Client: Which surface of the target does this antibody cover?

Consultant: A patch of loops and short stretches of helix and strand on 4-hydroxy-tetrahydrodipicolinate reductase from Frankliniella fusca, rich in glutamate and lysine. The structures and outcomes here all come from computational prediction, and nobody has measured binding.

Client: Here is the target: MVQQQERCRRAGCRLALMAVFEEFNKKGEIIPYIKAKEISVGDVFVPIVIGKCMTKFGERLYADVNIEEVKKRLVLPKRYSDFPEGNVLMLNREIERNCPPKIKAVARCGEGFRWEMKQHGEEFDAAAAKDI

And the starting Fv: VH: DVQLQESGPSLVKPSQTLSLTCSVTGDTRSSRYWSWIRKFPGNRLEYMGYVLRNGSTDYNPSLKSRISITRDTSKNQYYLDLNSVTTEDTATYYCANGATSYWGQGTLVTVSA VL: DIVLTQSPATLSVTPGNSVSLSCRASQSISTNLHWYQQKSHESPRLLIKAASTRASGIPSRFSGSGSGTDFTLSINSVETEDFGMYFCQQALSDIRTFGGGTKLEIK

The two are predicted to dock like this:
């Protein structure tokens, strides 16, 4: 036991193994969804991870966000489902570097929304006040 | 930081409507939800429901036929209406932000004849 | 409905000793559990969020652990200011629910 722990303390080995354990443990996580009624035009969210999930309506792009101290899953409309996996990986790398993008619900579109994304540090244009 | 303050009557007669106001000051845009919670005699807490700034609500199913939570965003005020009260509704009523990390000081409402 | 069962109902402790408070959920809630403290004549105060993360300003003697259905709040070296009620809250549902509470009192 002590010998294995010392070998795992080598530079790089410990960091890689911690990431593997963290990924395994995330598979038991239960993340509630954000309901459409909880979203207003102009709302901005800051993803903590971006990915794809299978729903009864097919594969969907999602962003997990923190809302009021609870991690919730924002499932994006079908039109975003072909977002390339390489782009998902790039965005997740930026999140890991503490440079998360922002996404904004910019208009209602059927039962859902049209979304825009901006890079970390970039501000959205002022929208009309919608919470008055 | 945000501050919350409940106000309203301390005594309500059975069958009447209990109406309370939550006034919010400070960083009022830091929270997406505003909640009402009550504490019964005997220290049982019940989450009653919430309202978003856009007016959307969700309510505890046990109260859904009697409860209304509304808002006036221009005043940063959030309102609880509980209809047809009985003595079982005697409790301390709190408002809180959505994370339930900031709570008002609470107001005791007694329902008696 | 997600039911939270807290035990014991009352826990008597001499200041300086350590204690553990239990919260058990009727179904898995992952880590969607918060812990609150309520002292006499005060509003509830958030102690631990997401099962294990201390809220801002909470002393390090408070810690939370657990996931799924079994959760523990630990208080290392209880101080006289720690006496009062402790509640767990599940935040998996939109309508949150609370445990019945544990009263921490001086022995």
């Amino acid at each position: 036991m002590v010998q294995q722990q010392e070998r795992c303390r080598r530079a790089g080995c410990r960091l890689a193994l911690m990431a593997v354990f963290e990924e395994f443990n995330k598979k038991g996580e239960i993340i509630p969804y954000i309901k459409a009624k909880e979203i207003s035009v102009g709302d901005v969210f800051v993803p903590i991870v971006i990915g794809k999930c299978m729903t009864k309506f097919g594969e969907r792009l999602y962003a997990d966000v923190n809302i009021e101290e609870v991690k919730k899953r924002l499932v994006l409309p079908k039109r975003y489902s072909d977002f390339p996996e390489g782009n998902v990986l790039m965005l997740n790398r930026e999140i890991e570097r503490n440079c998360p993008p922002k996404i904004k619900a910019v208009a209602r579109c059927g039962e859902g929304f049209r979304w825009e994304m901006k890079q970390h540090g970039e501000e959205f244009d002022a929208a009309a006040a919608k919470d008055i | 930081d945000v501050q919350l303050q409940e106000s309203g009557p301390s005594l309500v007669k059975p069958s009447q409507t209990l109406s309370l106001t939550c006034s919010v000051t400070g960083d009022t845009r830091s929270s997406r939800y505003w909640s009402w919670i009550r504490k019964f005699p005997g220290n049982r807490l019940e989450y009653m429901g919430y309202v978003l700034r856009n007016g959307s609500t969700d309510y505890n199913p046990s109260l859904k036929s009697r409860i209304s939570i509304t808002r006036d965003t221009s005043k940063n005020q959030y309102y609880l209406d509980l209809n047809s009260v009985t003595t079982e509704d005697t409790a301390t009523y709190y408002c809180a932000n959505g994370a339930t990390s900031y709570w008002g000081q609470g107001t005791l409402v007694t329902v008696s004849a | 409905d997600i039911v939270l069962t807290q035990s014991p109902a009352t826990l008597s402790v001499t200041p300086g000793n350590s204690v553990s408070l239990s919260c058990r959920a009727s179904q898995s809630i992952s880590t969607n559990l918060h812990w609150y403290q309520q002292k006499s004549h005060e509003s509830p105060r958030l102690l631990i969020k997401a099962a294990s993360t201390r809220a801002s300003g909470i002393p390090s003697r408070f810690s939370g652990s657990g996931s799924g259905t079994d959760f523990t709040l630990s208080i290392n070296s209880v101080e006289t200011e720690d006496f009062g009620m402790y509640f767990c809250q599940q935040a998996l549902s939109d309508i949150r629910t609370f445990g019945g509470g544990t009263k921490l009192e001086i022995k």

Numbering runs sequentially along each chain. What happens with heavy-chain N to K at position 54 and G to H at position 98?

Consultant: This mutant is predicted to diminish binding. In CDR-H2, N54 hydrogen-bonds to target S40, whereas lysine only rests against it. H98 in CDR-H3 gains a backbone hydrogen bond to target E68, which may not repay that loss. The starting design remains the current lead.

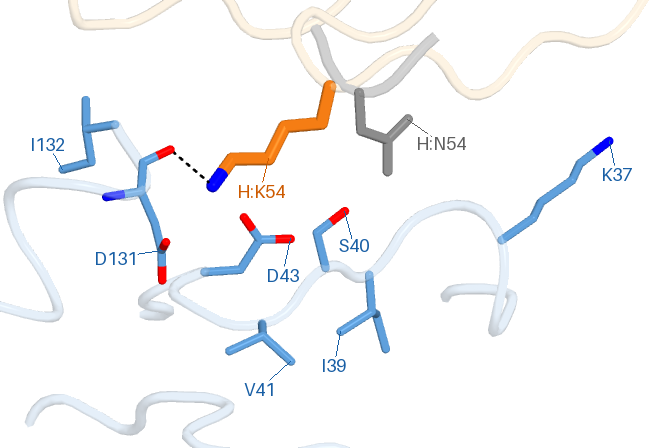
Heavy-chain N to K at position 54 near target S40, with the old side chain gray, the new one orange and target residues blue. Each close-up shows one of several predicted models, with close polar atoms joined by dashes; some don't hold up in repeat predictions, and the text doesn't count them.

Client: And heavy-chain S to D at position 56 with T to S at position 57?

Consultant: Binding is predicted to diminish sharply. In CDR-H2, S56 grazes target K37 and the T57 backbone hydrogen-bonds to it. Aspartate near lysine sounds attractive, but the mutant cannot be placed reliably, so the cause is unclear.

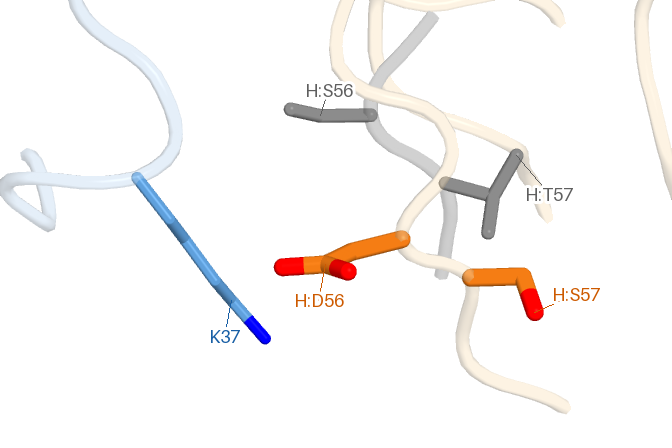
Heavy-chain S to D at position 56 and T to S at position 57, beside target K37.

Client: What about heavy-chain L to A at position 52 with light-chain A to V at position 55?

Consultant: That pair is predicted to boost binding and becomes the current lead. Alanine still touches target E38, while light-chain position 55 has no lasting contact either way. Heavy-chain Y50 now hydrogen-bonds to E38, and heavy-chain Y33 trades its bond to target K72 for contact with I67. A smaller side chain may let the tyrosines settle, though neither replacement is tested alone.

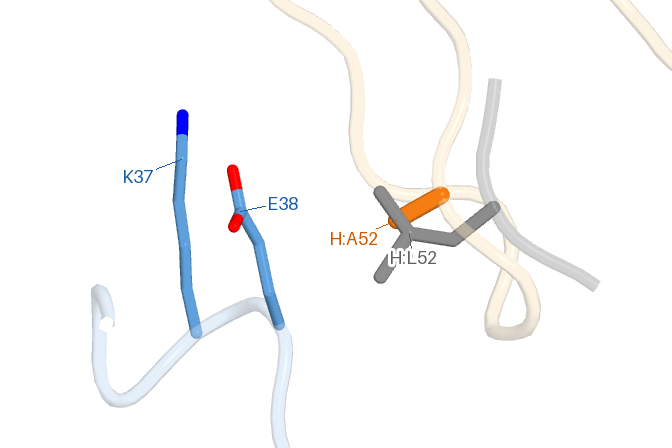
Heavy-chain L to A at position 52, beside target K37 and E38.

Client: On that background, heavy-chain N to K at position 54 with G to N at position 98?

Consultant: These are predicted to diminish binding greatly, leaving no trustworthy pose. In the current lead, N54 bonds to target S40 and the K37 backbone, and the G98 backbone bonds to target E68. Both mutants carrying K54 fare worse, which suggests that the short amide fits better.

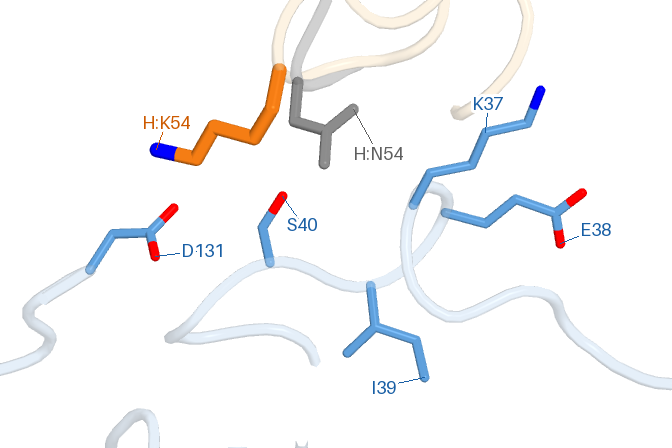
Heavy-chain N to K at position 54, near target K37, E38 and S40.

Client: Heavy-chain S to R at position 30 and S to G at position 56?

Consultant: Predicted binding diminishes steeply. S30 in CDR-H1 only brushes target E68, while S56 lies against target K37 and E38. Glycine could remove that support and loosen the loop, but the mutant's placement is too uncertain to tell.

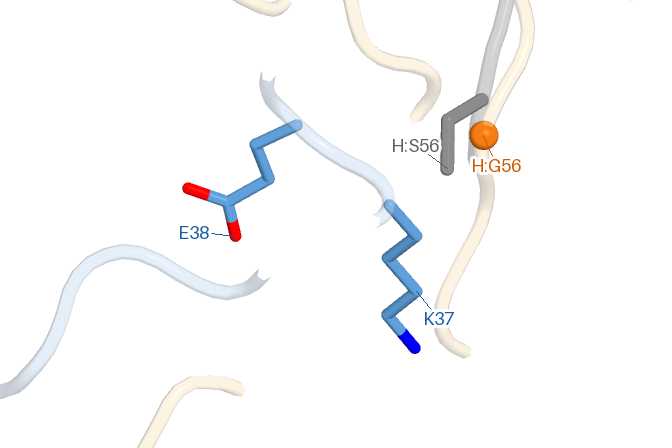
Heavy-chain S to G at position 56, beside target K37 and E38.

Client: How about heavy-chain A to G at position 99 and T to G at position 100?

Consultant: Together they are predicted to boost binding, and both are carried forward. Position 99 keeps its backbone bond to target E68 but loses its packing there, and position 100 has no stable contact before or after. The contacts don't explain the gain; perhaps glycines ease the turn of CDR-H3.

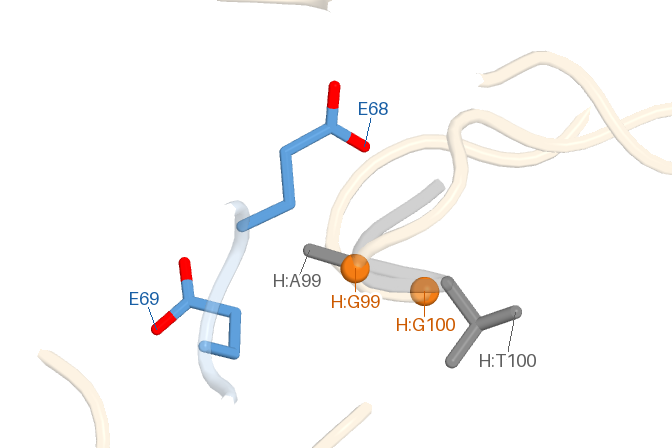
Heavy-chain A to G at position 99 and T to G at position 100, near target E68 and E69.

Client: Heavy-chain G to K at position 98 with light-chain S to G at position 30?

Consultant: Binding is predicted to stay about level, so the current lead stands. K98 keeps the backbone bond to target E68 but approaches the like-charged target K72. Heavy-chain N97 gains a bond to E68, and heavy-chain R32 loses its salt bridge to target D43. In CDR-L1, glycine gives up serine's contact with target E29 and its bond to the I30 backbone. Gains and losses may cancel.

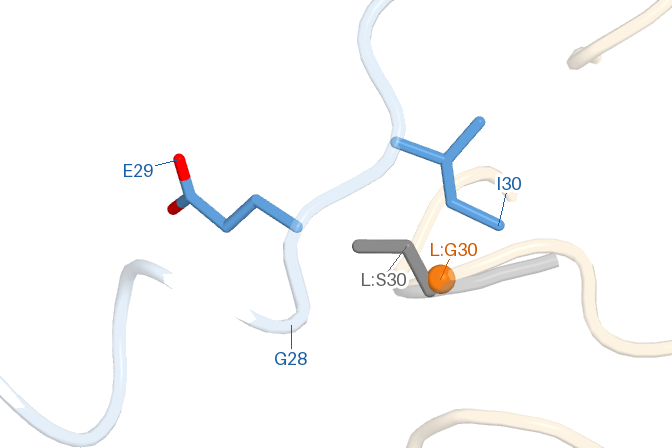
Light-chain S to G at position 30, beside target G28, E29 and I30.

Client: And heavy-chain R to V at position 29 with G to K at position 98?

Consultant: This combination is predicted to boost binding and takes over as the current lead. Neither residue at position 29 holds a target contact. K98 lies against target E68, despite nearby K72. Heavy-chain N97 and Y33 also gain contacts with E68, and heavy-chain N54 bonds to the target E38 backbone, while heavy-chain R32 lets go of target D43, F45 and I67. Retaining light-chain S30, adding V29, or both could explain the difference from the previous mutant.

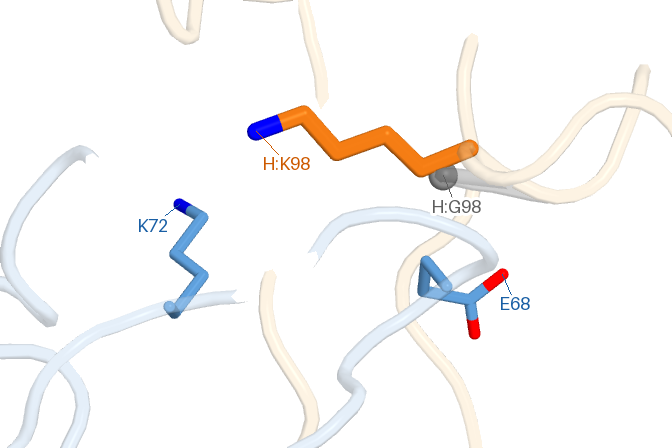
Heavy-chain G to K at position 98, near target E68 and K72.

Client: What of heavy-chain D to N at position 58 with light-chain N to R at position 32?

Consultant: It is predicted to diminish binding severely. Arginine keeps the bond to the target I30 backbone and adds a salt bridge to E29, plus contact with I31, P32 and K71. However, neutral N58 loses the salt bridge to target K35, and heavy-chain Y50 loses its bond to that lysine. Those losses may dominate, or the arginine may carry its own cost.

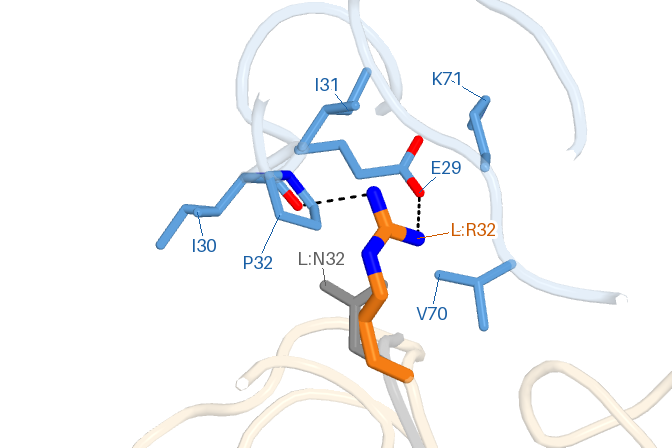
Light-chain N to R at position 32, near target E29, I30, P32 and K71.

Client: Heavy-chain R to N at position 32 and Y to N at position 33?

Consultant: The prediction is greatly diminished binding, with no dependable pose. R32 hardly reaches target E68, but Y33 bonds to target E38 and lies across E38, I67 and E68. Asparagine probably cannot fill the ring's space.

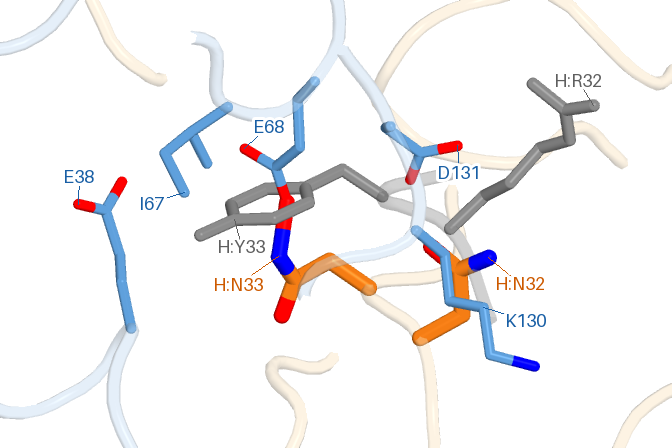
Heavy-chain R to N at position 32 and Y to N at position 33, near target E38, I67 and E68.

Client: Heavy-chain Y to Q at position 33 with S to G at position 101?

Consultant: These too are predicted to diminish binding sharply. Glutamine still bonds to target E38 but loses I67 and E68, and glycine drops serine's bond to target E69. The antibody shifts, and heavy-chain Y50 leaves target K35 and E38 for K37. Preserving one hydrogen bond seems insufficient.

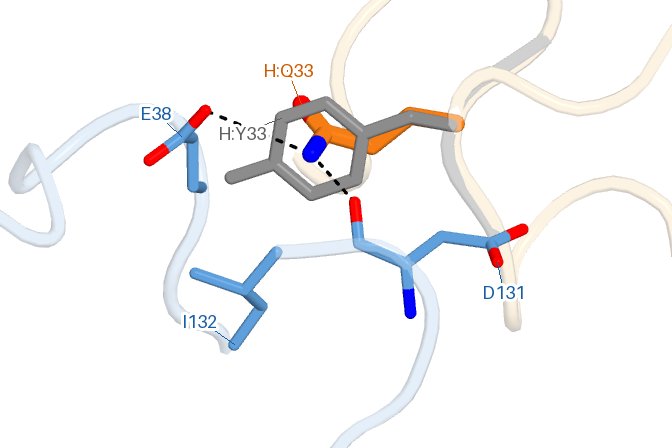
Heavy-chain Y to Q at position 33 near target E38, with the old binder overlaid on the new pose.

Client: Heavy-chain Y to W at position 33 with light-chain S to T at position 28?

Consultant: Predicted binding is essentially unchanged, and the current lead stays. Tryptophan keeps the bond to target E38 and the contacts with I67 and E68, suggesting that either aromatic donor serves. Light-chain position 28 only skims target I30 with either residue.

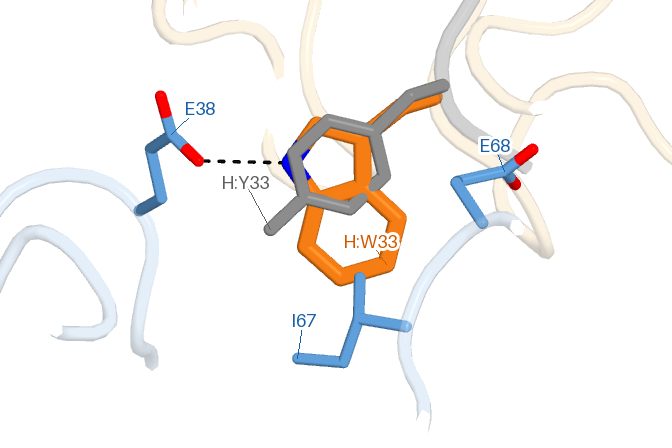
Heavy-chain Y to W at position 33, beside target E38, I67 and E68.

Client: Heavy-chain R to H at position 32 and A to R at position 52?

Consultant: This mutant is predicted to diminish binding heavily. Histidine gains a bond to target E68, but R52 brings bulk and positive charge beside target K37, and heavy-chain Y50 loses its bonds to target K35 and E38. That fits a preference for a small residue at position 52.

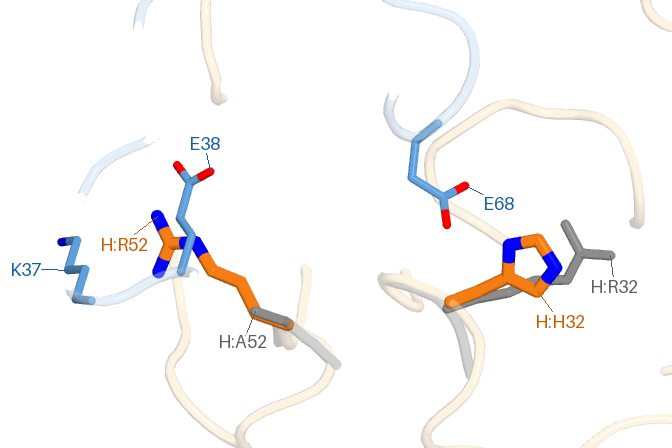
Heavy-chain R to H at position 32 and A to R at position 52, near target K37, E38 and E68.

Client: Heavy-chain D to N at position 58 with light-chain N to S at position 32?

Consultant: Binding is predicted to diminish by a wide margin. The shorter serine loses the bond to the target I30 backbone, and target K35 again loses its bonds to heavy-chain positions 58 and 50. The repeated pattern implicates N58 without isolating it.

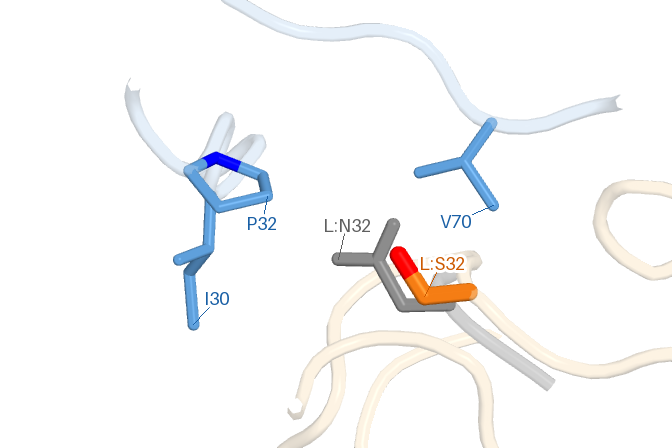
Light-chain N to S at position 32, near target I30, P32 and V70.

Client: Which design is best overall?

Consultant: The one with heavy-chain V29, A52, K98, G99 and G100 and light-chain V55. Its interface is confidently modelled, and the replacements together are predicted to boost binding greatly over the start. Its sequence is: VH: DVQLQESGPSLVKPSQTLSLTCSVTGDTVSSRYWSWIRKFPGNRLEYMGYVARNGSTDYNPSLKSRISITRDTSKNQYYLDLNSVTTEDTATYYCANKGGSYWGQGTLVTVSA VL: DIVLTQSPATLSVTPGNSVSLSCRASQSISTNLHWYQQKSHESPRLLIKAASTRVSGIPSRFSGSGSGTDFTLSINSVETEDFGMYFCQQALSDIRTFGGGTKLEIK

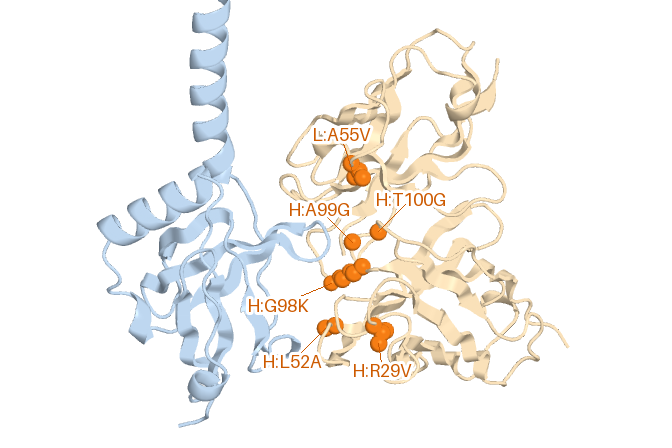
The final complex, with the target pale blue, the binder pale orange and side chains that differ from the start as orange spheres.

Client: So what does this target want from a binder?

Consultant: The replacements come in pairs, so individual preferences are inferences. On the heavy chain, the predictions favor an aromatic hydrogen-bond donor at 33, spanning target E38, I67 and E68, and a small residue at 52. They favor Y50 and an acidic residue at 58 to hold target K35, short polar residues at 54 and 56 along target K37 to S40, and a glycine-containing CDR-H3 against target E68 and E69. On the light chain, they favor keeping S30 and N32 on the target I30 backbone, while L92, K49 and D94 supply packing and salt bridges that go untested. They disfavor shrinking heavy-chain 33 to an amide, neutralizing heavy-chain 58, or placing long, positive side chains at heavy-chain 52 or 54.